Researcher: What is the target?

Modeller: A MoaD/ThiS family protein from Alphaproteobacteria, possibly just one domain of it. The site spans several strands and their neighbouring loops.

Researcher: The target's sequence is MAQEREVTLYGKLADPMGALVRVGGGEHEEPVCAVRARVAALEPRLGELLADPRVRACIDGTMATDGALVGPGHSVEFIPVVSGG

The starting design, a 94-residue minibinder, is NEKSAEEKLKEAHKQTLEDADIYFYYLKAKFPKFAKIIDENKKLVKEGIDELYEIFAKAVANDPSLLQKGKDALQDFLQKQSKITKAFLDKKAQ

Modelled complex:
């Protein structure tokens, strides 16, 4: 059975589809950019938000680049652009 | 017109500080009860990033080939401090 990957969307990223979405590819190791692309394809407004390179990813609570590998069964979290103050 | 190694390091410094703001925002979202401690630790981490930047800014001014090492040092420092902070918060939240 194919395994979904859990993705958590913080702040305004949650507006289009909610804070928790599931995408395919959870049974494989893959780069964060692949997860980003899969989530972006779920909804056009979410895709526009995720296209901003200042939207960062975390893998299991650790900050990661788009090239970092996400293991099978691991979750990914996307954090929105924040005001610097 | 090409940016100097010094200007590129300054841009990397700014980017690393922004990444710190983003990650500590994320920590506050996960651990809202510890928001004050998280903000205090963020300040200390950003001060450390500034100190490391000053060291590498001088080094790069004398040897531009050190640019990538300086950029990596800034990001590695943030990543290490971020992991330490999250581990502390995970333990406190148990």
């Amino acid at each position: 059975m194919a395994q979904e990957r859990e993705v958590t969307l913080y702040g305004k990223l949650a507006d289009p589809m909610g804070a928790l979405v599931r995408v395919g590819g959870g049974e494989h190791e893959e780069p964060v950019c692949a997860v980003r692309a899969r989530v972006a394809a779920l909804e056009p407004r979410l895709g526009e938000l995720l296209a901003d390179p200042r939207v960062r990813a975390c893998i299991d609570g650790t900050m990661a680049t788009d090239g970092a590998l996400v293991g099978p069964g691991h979750s990914v979290e996307f954090i929105p652009v924040v005001s610097g103050g | 017109n090409e940016k100097s190694a010094e200007e590129k390091l300054k841009e990397a410094h700014k980017q690393t500080l922004e990444d710190a703001d983003i990650y500590f925002y994320y920590l506050k979202a996960k651990f809202p009860k510890f928001a004050k401690i998280i903000d205090e630790n963020k300040k200390l981490v950003k001060e450390g990033i500034d100190e490391l930047y000053e060291i590498f800014a001088k080094a790069v001014a004398n040897d531009p080939s050190l640019l990538q090492k300086g950029k990596d040092a800034l990001q590695d420092f943030l990543q290490k401090q971020s992991k330490i902070t999250k581990a502390f918060l995970d333990k406190k939240a148990q």

How do they meet?

Modeller: Binder helix 1 lies across the target's strand residues Tyr10, Arg56, Cys58, Glu77 and Ile79, while helix 3 meets the target loop at Gly61 and Thr62. Every structure and every effect on binding here is computed, not measured. The best design so far serves as the parent for the next.

Researcher: Can K14E, I22R and S82G be regarded as beneficial for engaging the target?

Modeller: No, they are predicted to be very detrimental, with no reliable binding mode. Binder Lys14 and Ser82 have no lasting target contacts, but Ile22 rests against target Arg56 and Ile79. Arginine there would put a positive charge beside another, a plausible cause, though the substitutions can't be separated.

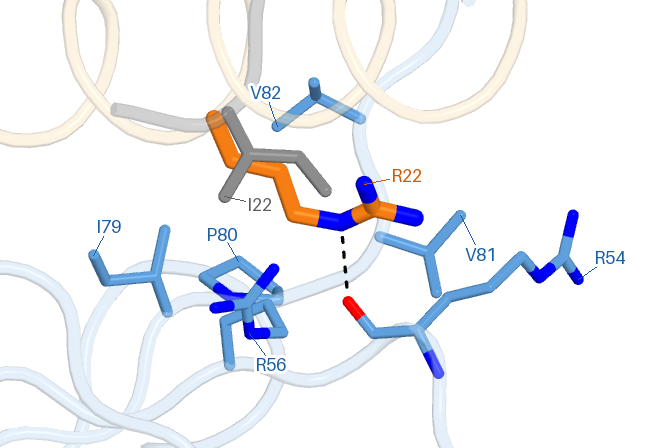
I22R near target Arg56, Ile79 and Val81, with the old side chain gray, the new one orange and target residues blue. Throughout, dashed lines are the polar contacts of just the one model drawn; the text goes by what most predictions agree on, which may be fewer bonds.

Researcher: What's the verdict on I22M with Q75F?

Modeller: Favourable: predicted binding improves, and this becomes the parent. Binder Met22 keeps isoleucine's partners and also reaches target Val55, Val81 and Val82. On helix 3, Gln75 has no steady partner, whereas Phe75 lies against target Met63 and Thr65. Both plausibly bury more nonpolar surface.

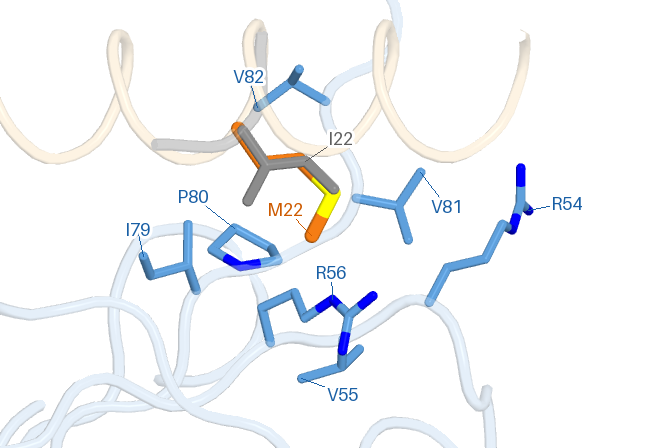
I22M with target Val55, Arg56, Ile79, Val81 and Val82.

Researcher: Tell me whether E18M with F75A leaves binding better or worse than the parent's.

Modeller: Worse, by prediction. Binder Met18 settles against target Arg54, which glutamate only grazes, but Ala75 is too short to reach target Met63 and Thr65. The missing ring may cost more than the methionine adds.

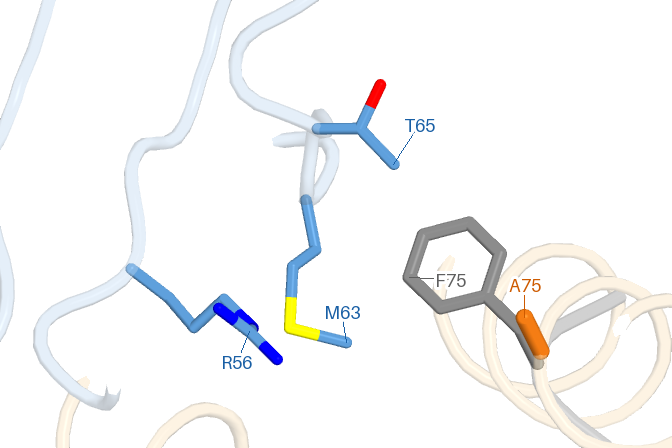
F75A with target Arg56, Met63 and Thr65.

Researcher: Can Q79Y with K83F be considered beneficial?

Modeller: No, the pair is expected to be strongly detrimental. Binder Tyr79 still meets target Thr62 but loses glutamine's hydrogen bond to the target's Met63 backbone. Phe83 only skims that threonine, where lysine lies against it. Binder Met22 and Phe75 also lose contacts, suggesting that this loop accommodates the added rings poorly.

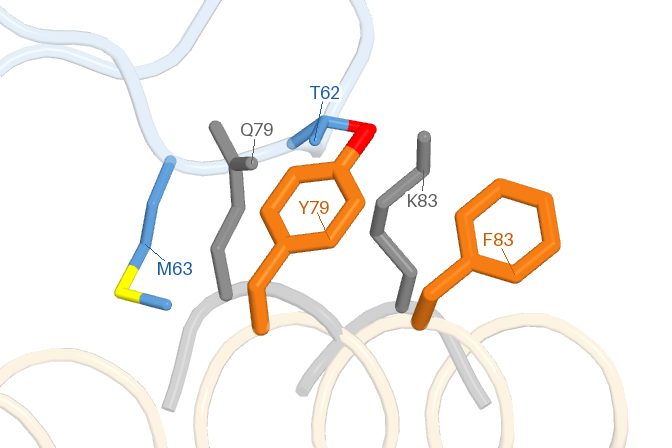
Q79Y and K83F beside target Thr62 and Met63.

Researcher: And the verdict on F75Q with K86R?

Modeller: Very unfavourable in the prediction, which finds no dependable pose. The binder gives up the ring against target Met63 and Thr65, and a bulkier charged group replaces the lysine beside target Gly61. The starting design docks with Gln75, so losing the ring may not be the whole explanation.

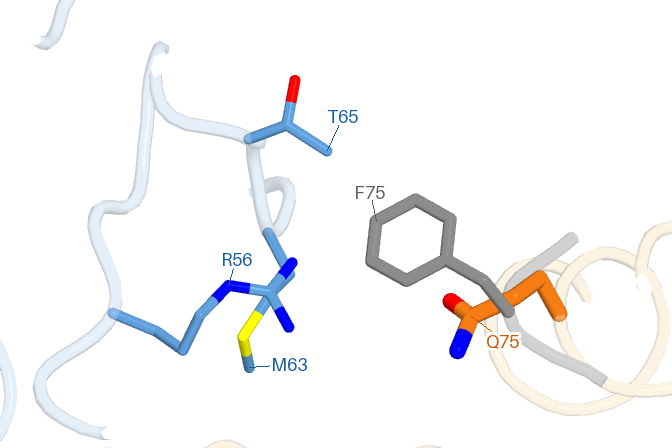
F75Q with target Arg56, Met63 and Thr65.

Researcher: Do Y26M and A29V leave binding better or worse than the parent's?

Modeller: Better, as modelled, so both go into the new parent. Binder Met26 keeps tyrosine's contacts with target Tyr10, Cys58, Glu77 and Ile79, while giving up target Gly61 and the hydrogen bond to Glu77. Val29 offers target Tyr10 more nonpolar surface than alanine does. A closer hydrophobic fit may outweigh the lost bond, though either substitution could be responsible.

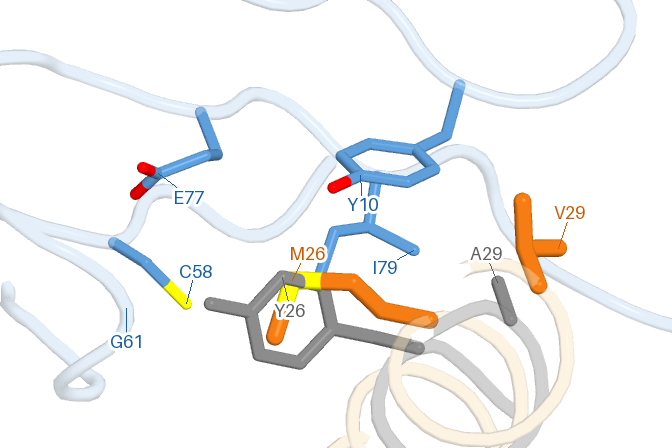
Y26M and A29V with target Tyr10, Cys58, Glu77 and Ile79.

Researcher: Can D21N with F75L be regarded as beneficial?

Modeller: No, the computed effect is detrimental. Binder Asn21 loses aspartate's faint contact with target Val82. Leu75 meets target Arg56 instead of Met63, Ala64 and Thr65, where the parent's phenylalanine sits. Hydrophobicity alone may be insufficient there, with a broad ring covering the loop more fully.

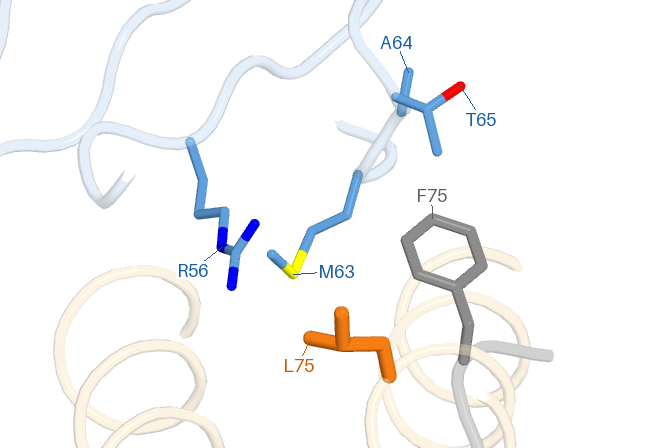
F75L with target Arg56, Met63, Ala64 and Thr65.

Researcher: What's the verdict on M22Y with Y23L?

Modeller: Unfavourable, with much weaker predicted binding. Binder Tyr22 gains a hydrogen bond to the target's Arg54 backbone but leaves methionine's partners Pro80 and Val81. Leu23 retains only target Met63, losing Cys58 and the hydrogen bond that tyrosine makes to the Gly61 backbone. Helix 3 also loses contacts with target Met63, so the disturbance appears to spread.

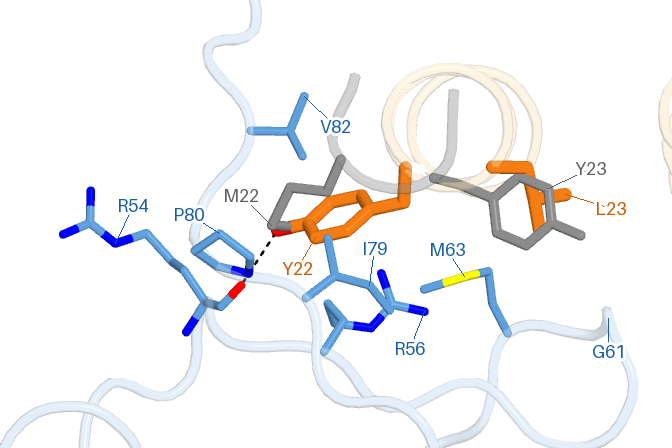
M22Y and Y23L with target Arg54, Arg56, Gly61, Met63 and Ile79.

Researcher: Tell me whether the design with D21P, K83P and K86E fares better or worse than the parent.

Modeller: Far worse, computationally, and the binder can't be placed with confidence. Binder Asp21 and Lys83 only brush the target, but prolines there probably disrupt both interface helices, since proline cannot donate a backbone hydrogen bond. K86E also reverses the charge beside target Gly61, close to the acidic Asp60.

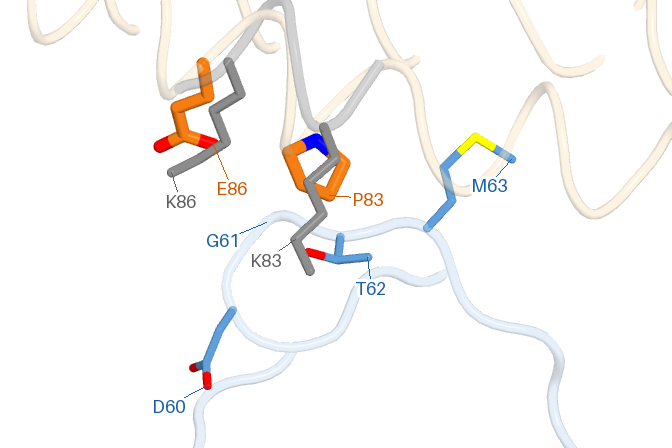
K86E and K83P laid onto the parent's pose, near target Asp60, Gly61 and Thr62.

Researcher: Can L78F with Q79I be counted as beneficial?

Modeller: No, they are predicted to be detrimental. Binder Phe78 meets target Met63, as leucine does. Ile79 touches target Thr62 and Met63 but cannot make glutamine's hydrogen bond to the backbone. Binder Phe75 also loses target Met63 and Thr65, perhaps because the larger ring nearby crowds it.

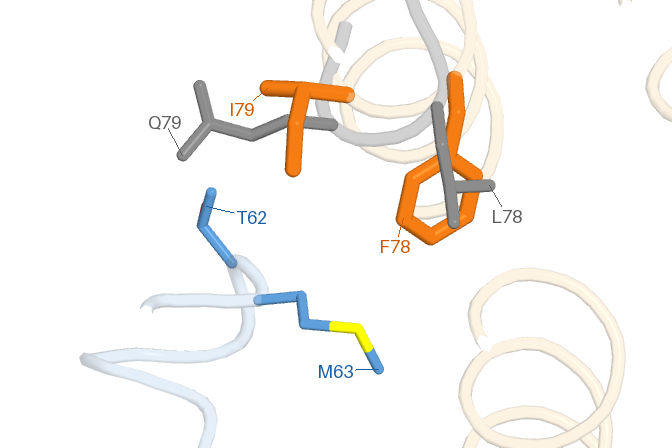
Q79I and L78F beside target Thr62 and Met63.

Researcher: What's the verdict on E18L with K86Q?

Modeller: Unfavourable, with weaker binding expected. Binder Leu18 trades glutamate's glancing contact with target Arg54 for Val82, and Gln86 stays against target Gly61. Those contacts don't explain the decline. Removing charges near target Arg54 and Asp60 could matter.

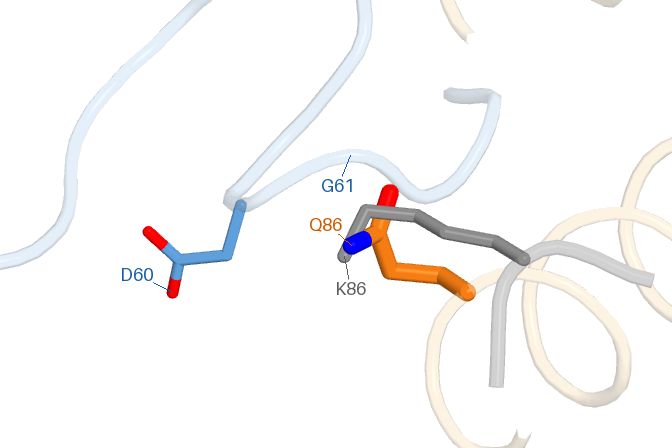
K86Q beside target Asp60 and Gly61.

Researcher: Do E18Y, D19Q and F75I leave binding better or worse than the parent's?

Modeller: Much worse, in the prediction. Binder Tyr18 moves from the edge of target Arg54 to Pro80, Val81 and Val82. Gln19 hydrogen-bonds to the target backbone at Arg54 and Pro80, but aspartate's salt bridge to Arg56 is gone. Ile75 leaves the target's Met63 loop for Arg56. The binder seems to shift, and its new contacts apparently don't replace the old ones.

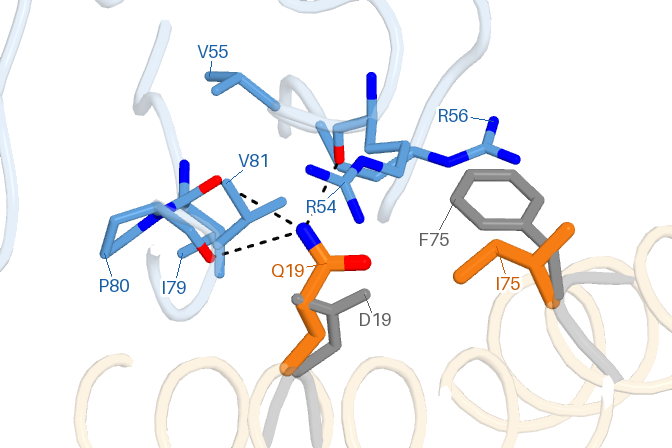
D19Q and F75I near target Arg54, Arg56, Ile79 and Pro80, with the old binder laid onto the new pose.

Researcher: Can D19R with F75R be regarded as beneficial?

Modeller: No, they are modelled as highly detrimental, leaving no trustworthy complex. Binder Arg19 replaces the salt-bridge partner of target Arg56 with a like charge. Arg75 adds another nearby while removing the ring from target Met63, Ala64 and Thr65. Repulsion is a likely contributor.

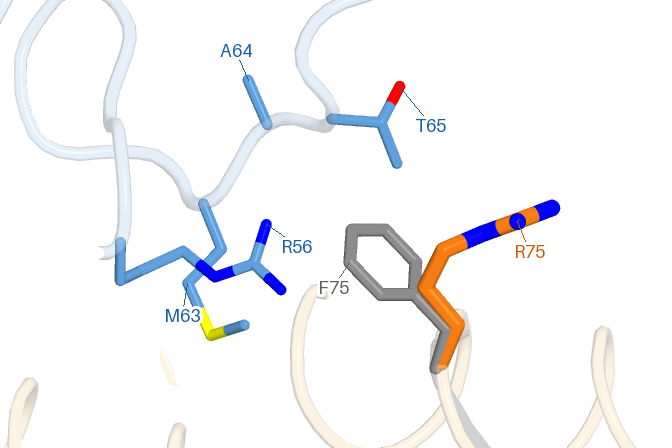
F75R laid onto the parent's pose, with target Arg56, Met63, Ala64 and Thr65.

Researcher: What's the verdict on Y25V, K30L and K86H?

Modeller: Strongly unfavourable: the predicted pose becomes uncertain. Binder Tyr25 covers target Ile79 and Val82 and hydrogen-bonds to the Gly11 backbone, which valine probably cannot reach. The lysines replaced lie at target Tyr10, loosely, and at Gly61. Losing the ring is a reasonable suspect, but it isn't isolated.

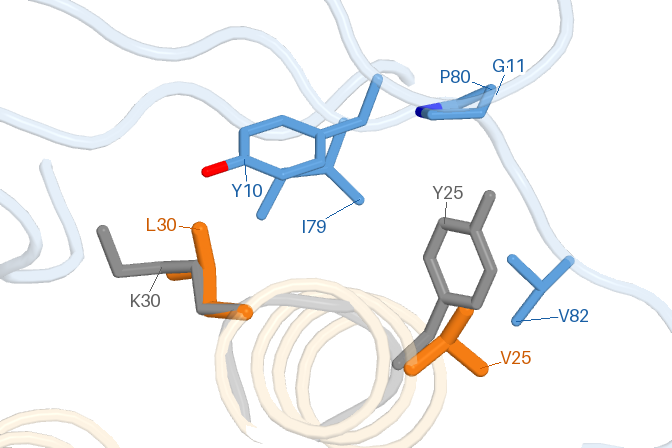
Y25V and K30L laid onto the parent's pose, with target Tyr10, Gly11, Ile79 and Val82.

Researcher: Tell me whether D21N with Y25P leaves binding better or worse than the parent's.

Modeller: Far worse, by prediction. Neither new residue keeps a steady target contact. Binder Asp21 has little to lose, but Tyr25's hydrogen bond and nonpolar contacts vanish, and proline may distort helix 1. The earlier design containing D21N falls less far, which suggests the proline is costly.

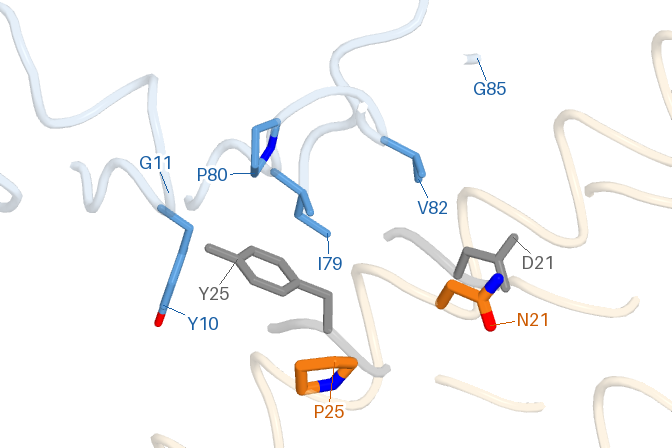
Y25P and D21N with target Gly11, Ile79, Pro80 and Val82.

Researcher: Can M26Y with F75Q be considered beneficial?

Modeller: No, a large loss is predicted. Both restore starting residues. Binder Tyr26 regains target Gly61 and the hydrogen bond to Glu77, while Gln75 abandons target Met63, Ala64 and Thr65. Binder Met22 also loses target Ile79. The restored bond apparently cannot make up for the lost nonpolar contact.

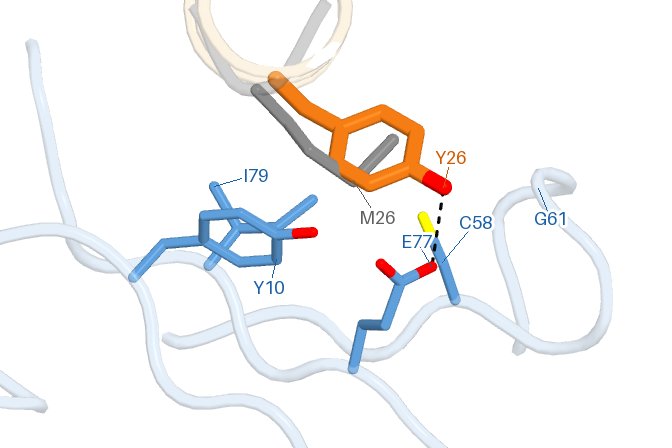
M26Y with target Tyr10, Cys58, Gly61, Glu77 and Ile79.

Researcher: And the verdict on D21L with M22I?

Modeller: Very unfavourable, with no credible binding mode predicted. Binder Met22 spans target Arg56, Ile79, Pro80 and Val81, and branched isoleucine has less reach. Yet the starting design docks with Ile22, so replacing the marginal Asp21 with a hydrophobic leucine, or the changed surroundings, may also matter.

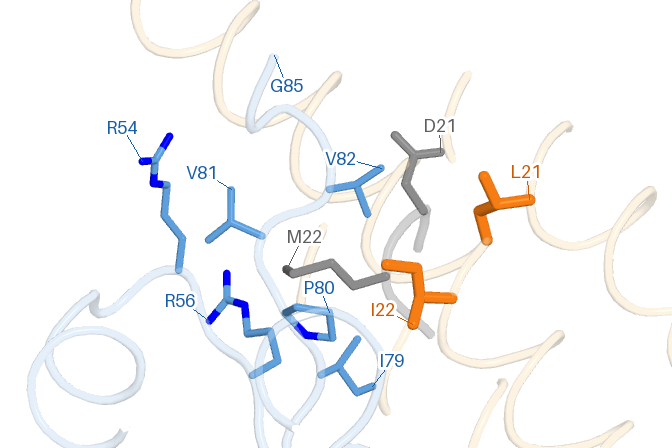
M22I and D21L with target Arg56, Ile79, Pro80, Val81 and Val82.

Researcher: Do D19S and Y23W leave binding better or worse than the parent's?

Modeller: Far worse, as computed, and no convincing pose emerges. Binder Ser19 cannot form the salt bridge with target Arg56. Trp23 lacks the hydroxyl that bonds to the target's Gly61 backbone, and may be too large for tyrosine's place between target Cys58 and Met63.

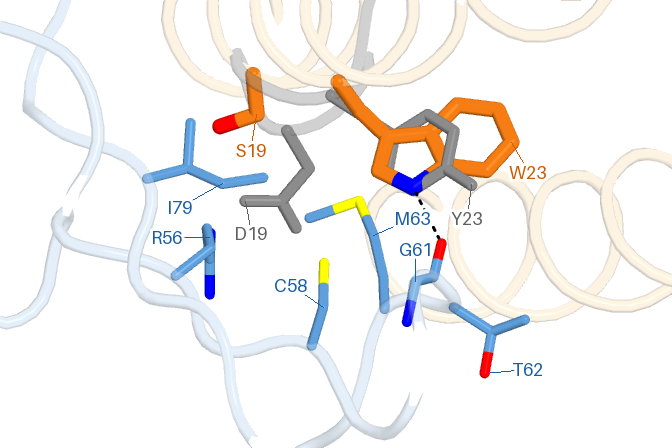
Y23W and D19S with target Arg56, Cys58, Gly61 and Met63.

Researcher: Can Y25W, G70A and K83R be regarded as beneficial?

Modeller: Yes, they are predicted to be beneficial, and all are kept. Binder Trp25 gives up tyrosine's hydrogen bond to target Gly11 and its contacts with Ile79 and Val82, lying against target Tyr10 and Pro80 instead. Both offer ring surfaces that suit an indole. Arg83 rests on target Thr62, which the parent's lysine only brushes. Binder position 70 stays clear of the target, though alanine may steady helix 3. The credit can't be divided.

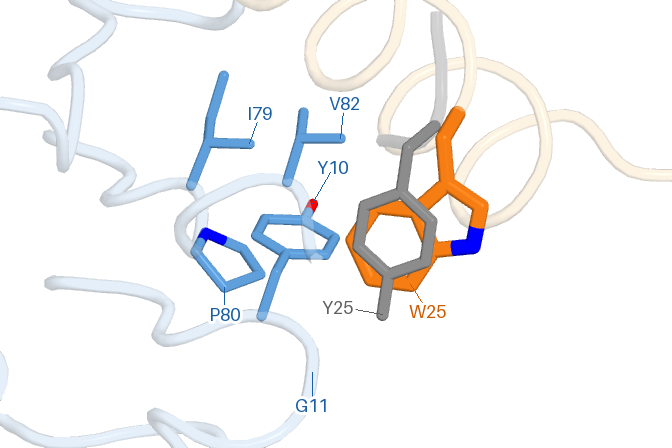
Y25W with target Tyr10, Gly11, Ile79, Pro80 and Val82.

Researcher: Which design is best overall?

Modeller: That one, carrying I22M, Y25W, Y26M, A29V, G70A, Q75F and K83R. It is predicted to bind far better than the starting design, with a confidently modelled interface. Its sequence is NEKSAEEKLKEAHKQTLEDADMYFWMLKVKFPKFAKIIDENKKLVKEGIDELYEIFAKAVANDPSLLQKAKDALFDFLQKQSRITKAFLDKKAQ

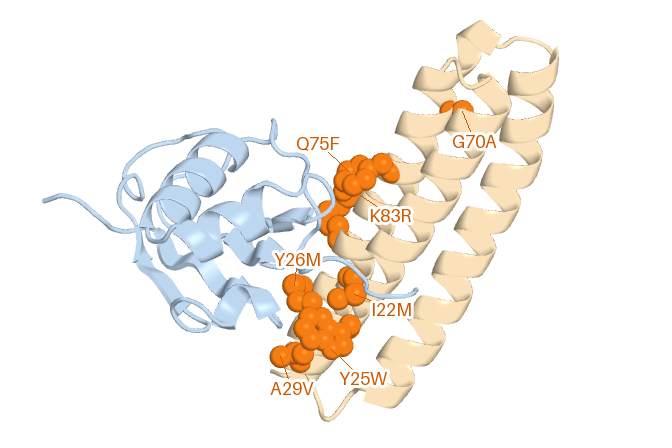
The whole final complex, with the target pale blue, the binder pale orange and side chains that differ from the start as orange spheres.

Researcher: So what does this target want from a binder?

Modeller: The predictions favour a largely nonpolar face on helix 1, though every substitution comes with others, so individual preferences are inferred. Flexible methionines at binder positions 22 and 26 cover the target surface around Ile79, while a large aromatic at 25 and valine at 29 meet target Tyr10. Binder Asp19 supplies the salt bridge to target Arg56, and Tyr23 fits against target Cys58 and Met63 while hydrogen-bonding to the Gly61 backbone.

On helix 3, they favour phenylalanine at 75 near target Thr65, leucine at 78 against target Met63, and polar or basic side chains along the neighbouring loop: binder Gln79, Arg83 and Lys86, the last bonding to the target's Asp60 backbone. They argue against positive charges facing target Arg56, prolines within the helices, extra rings beside target Thr62 and Met63, and giving up the aromatics at binder positions 23, 25 or 75.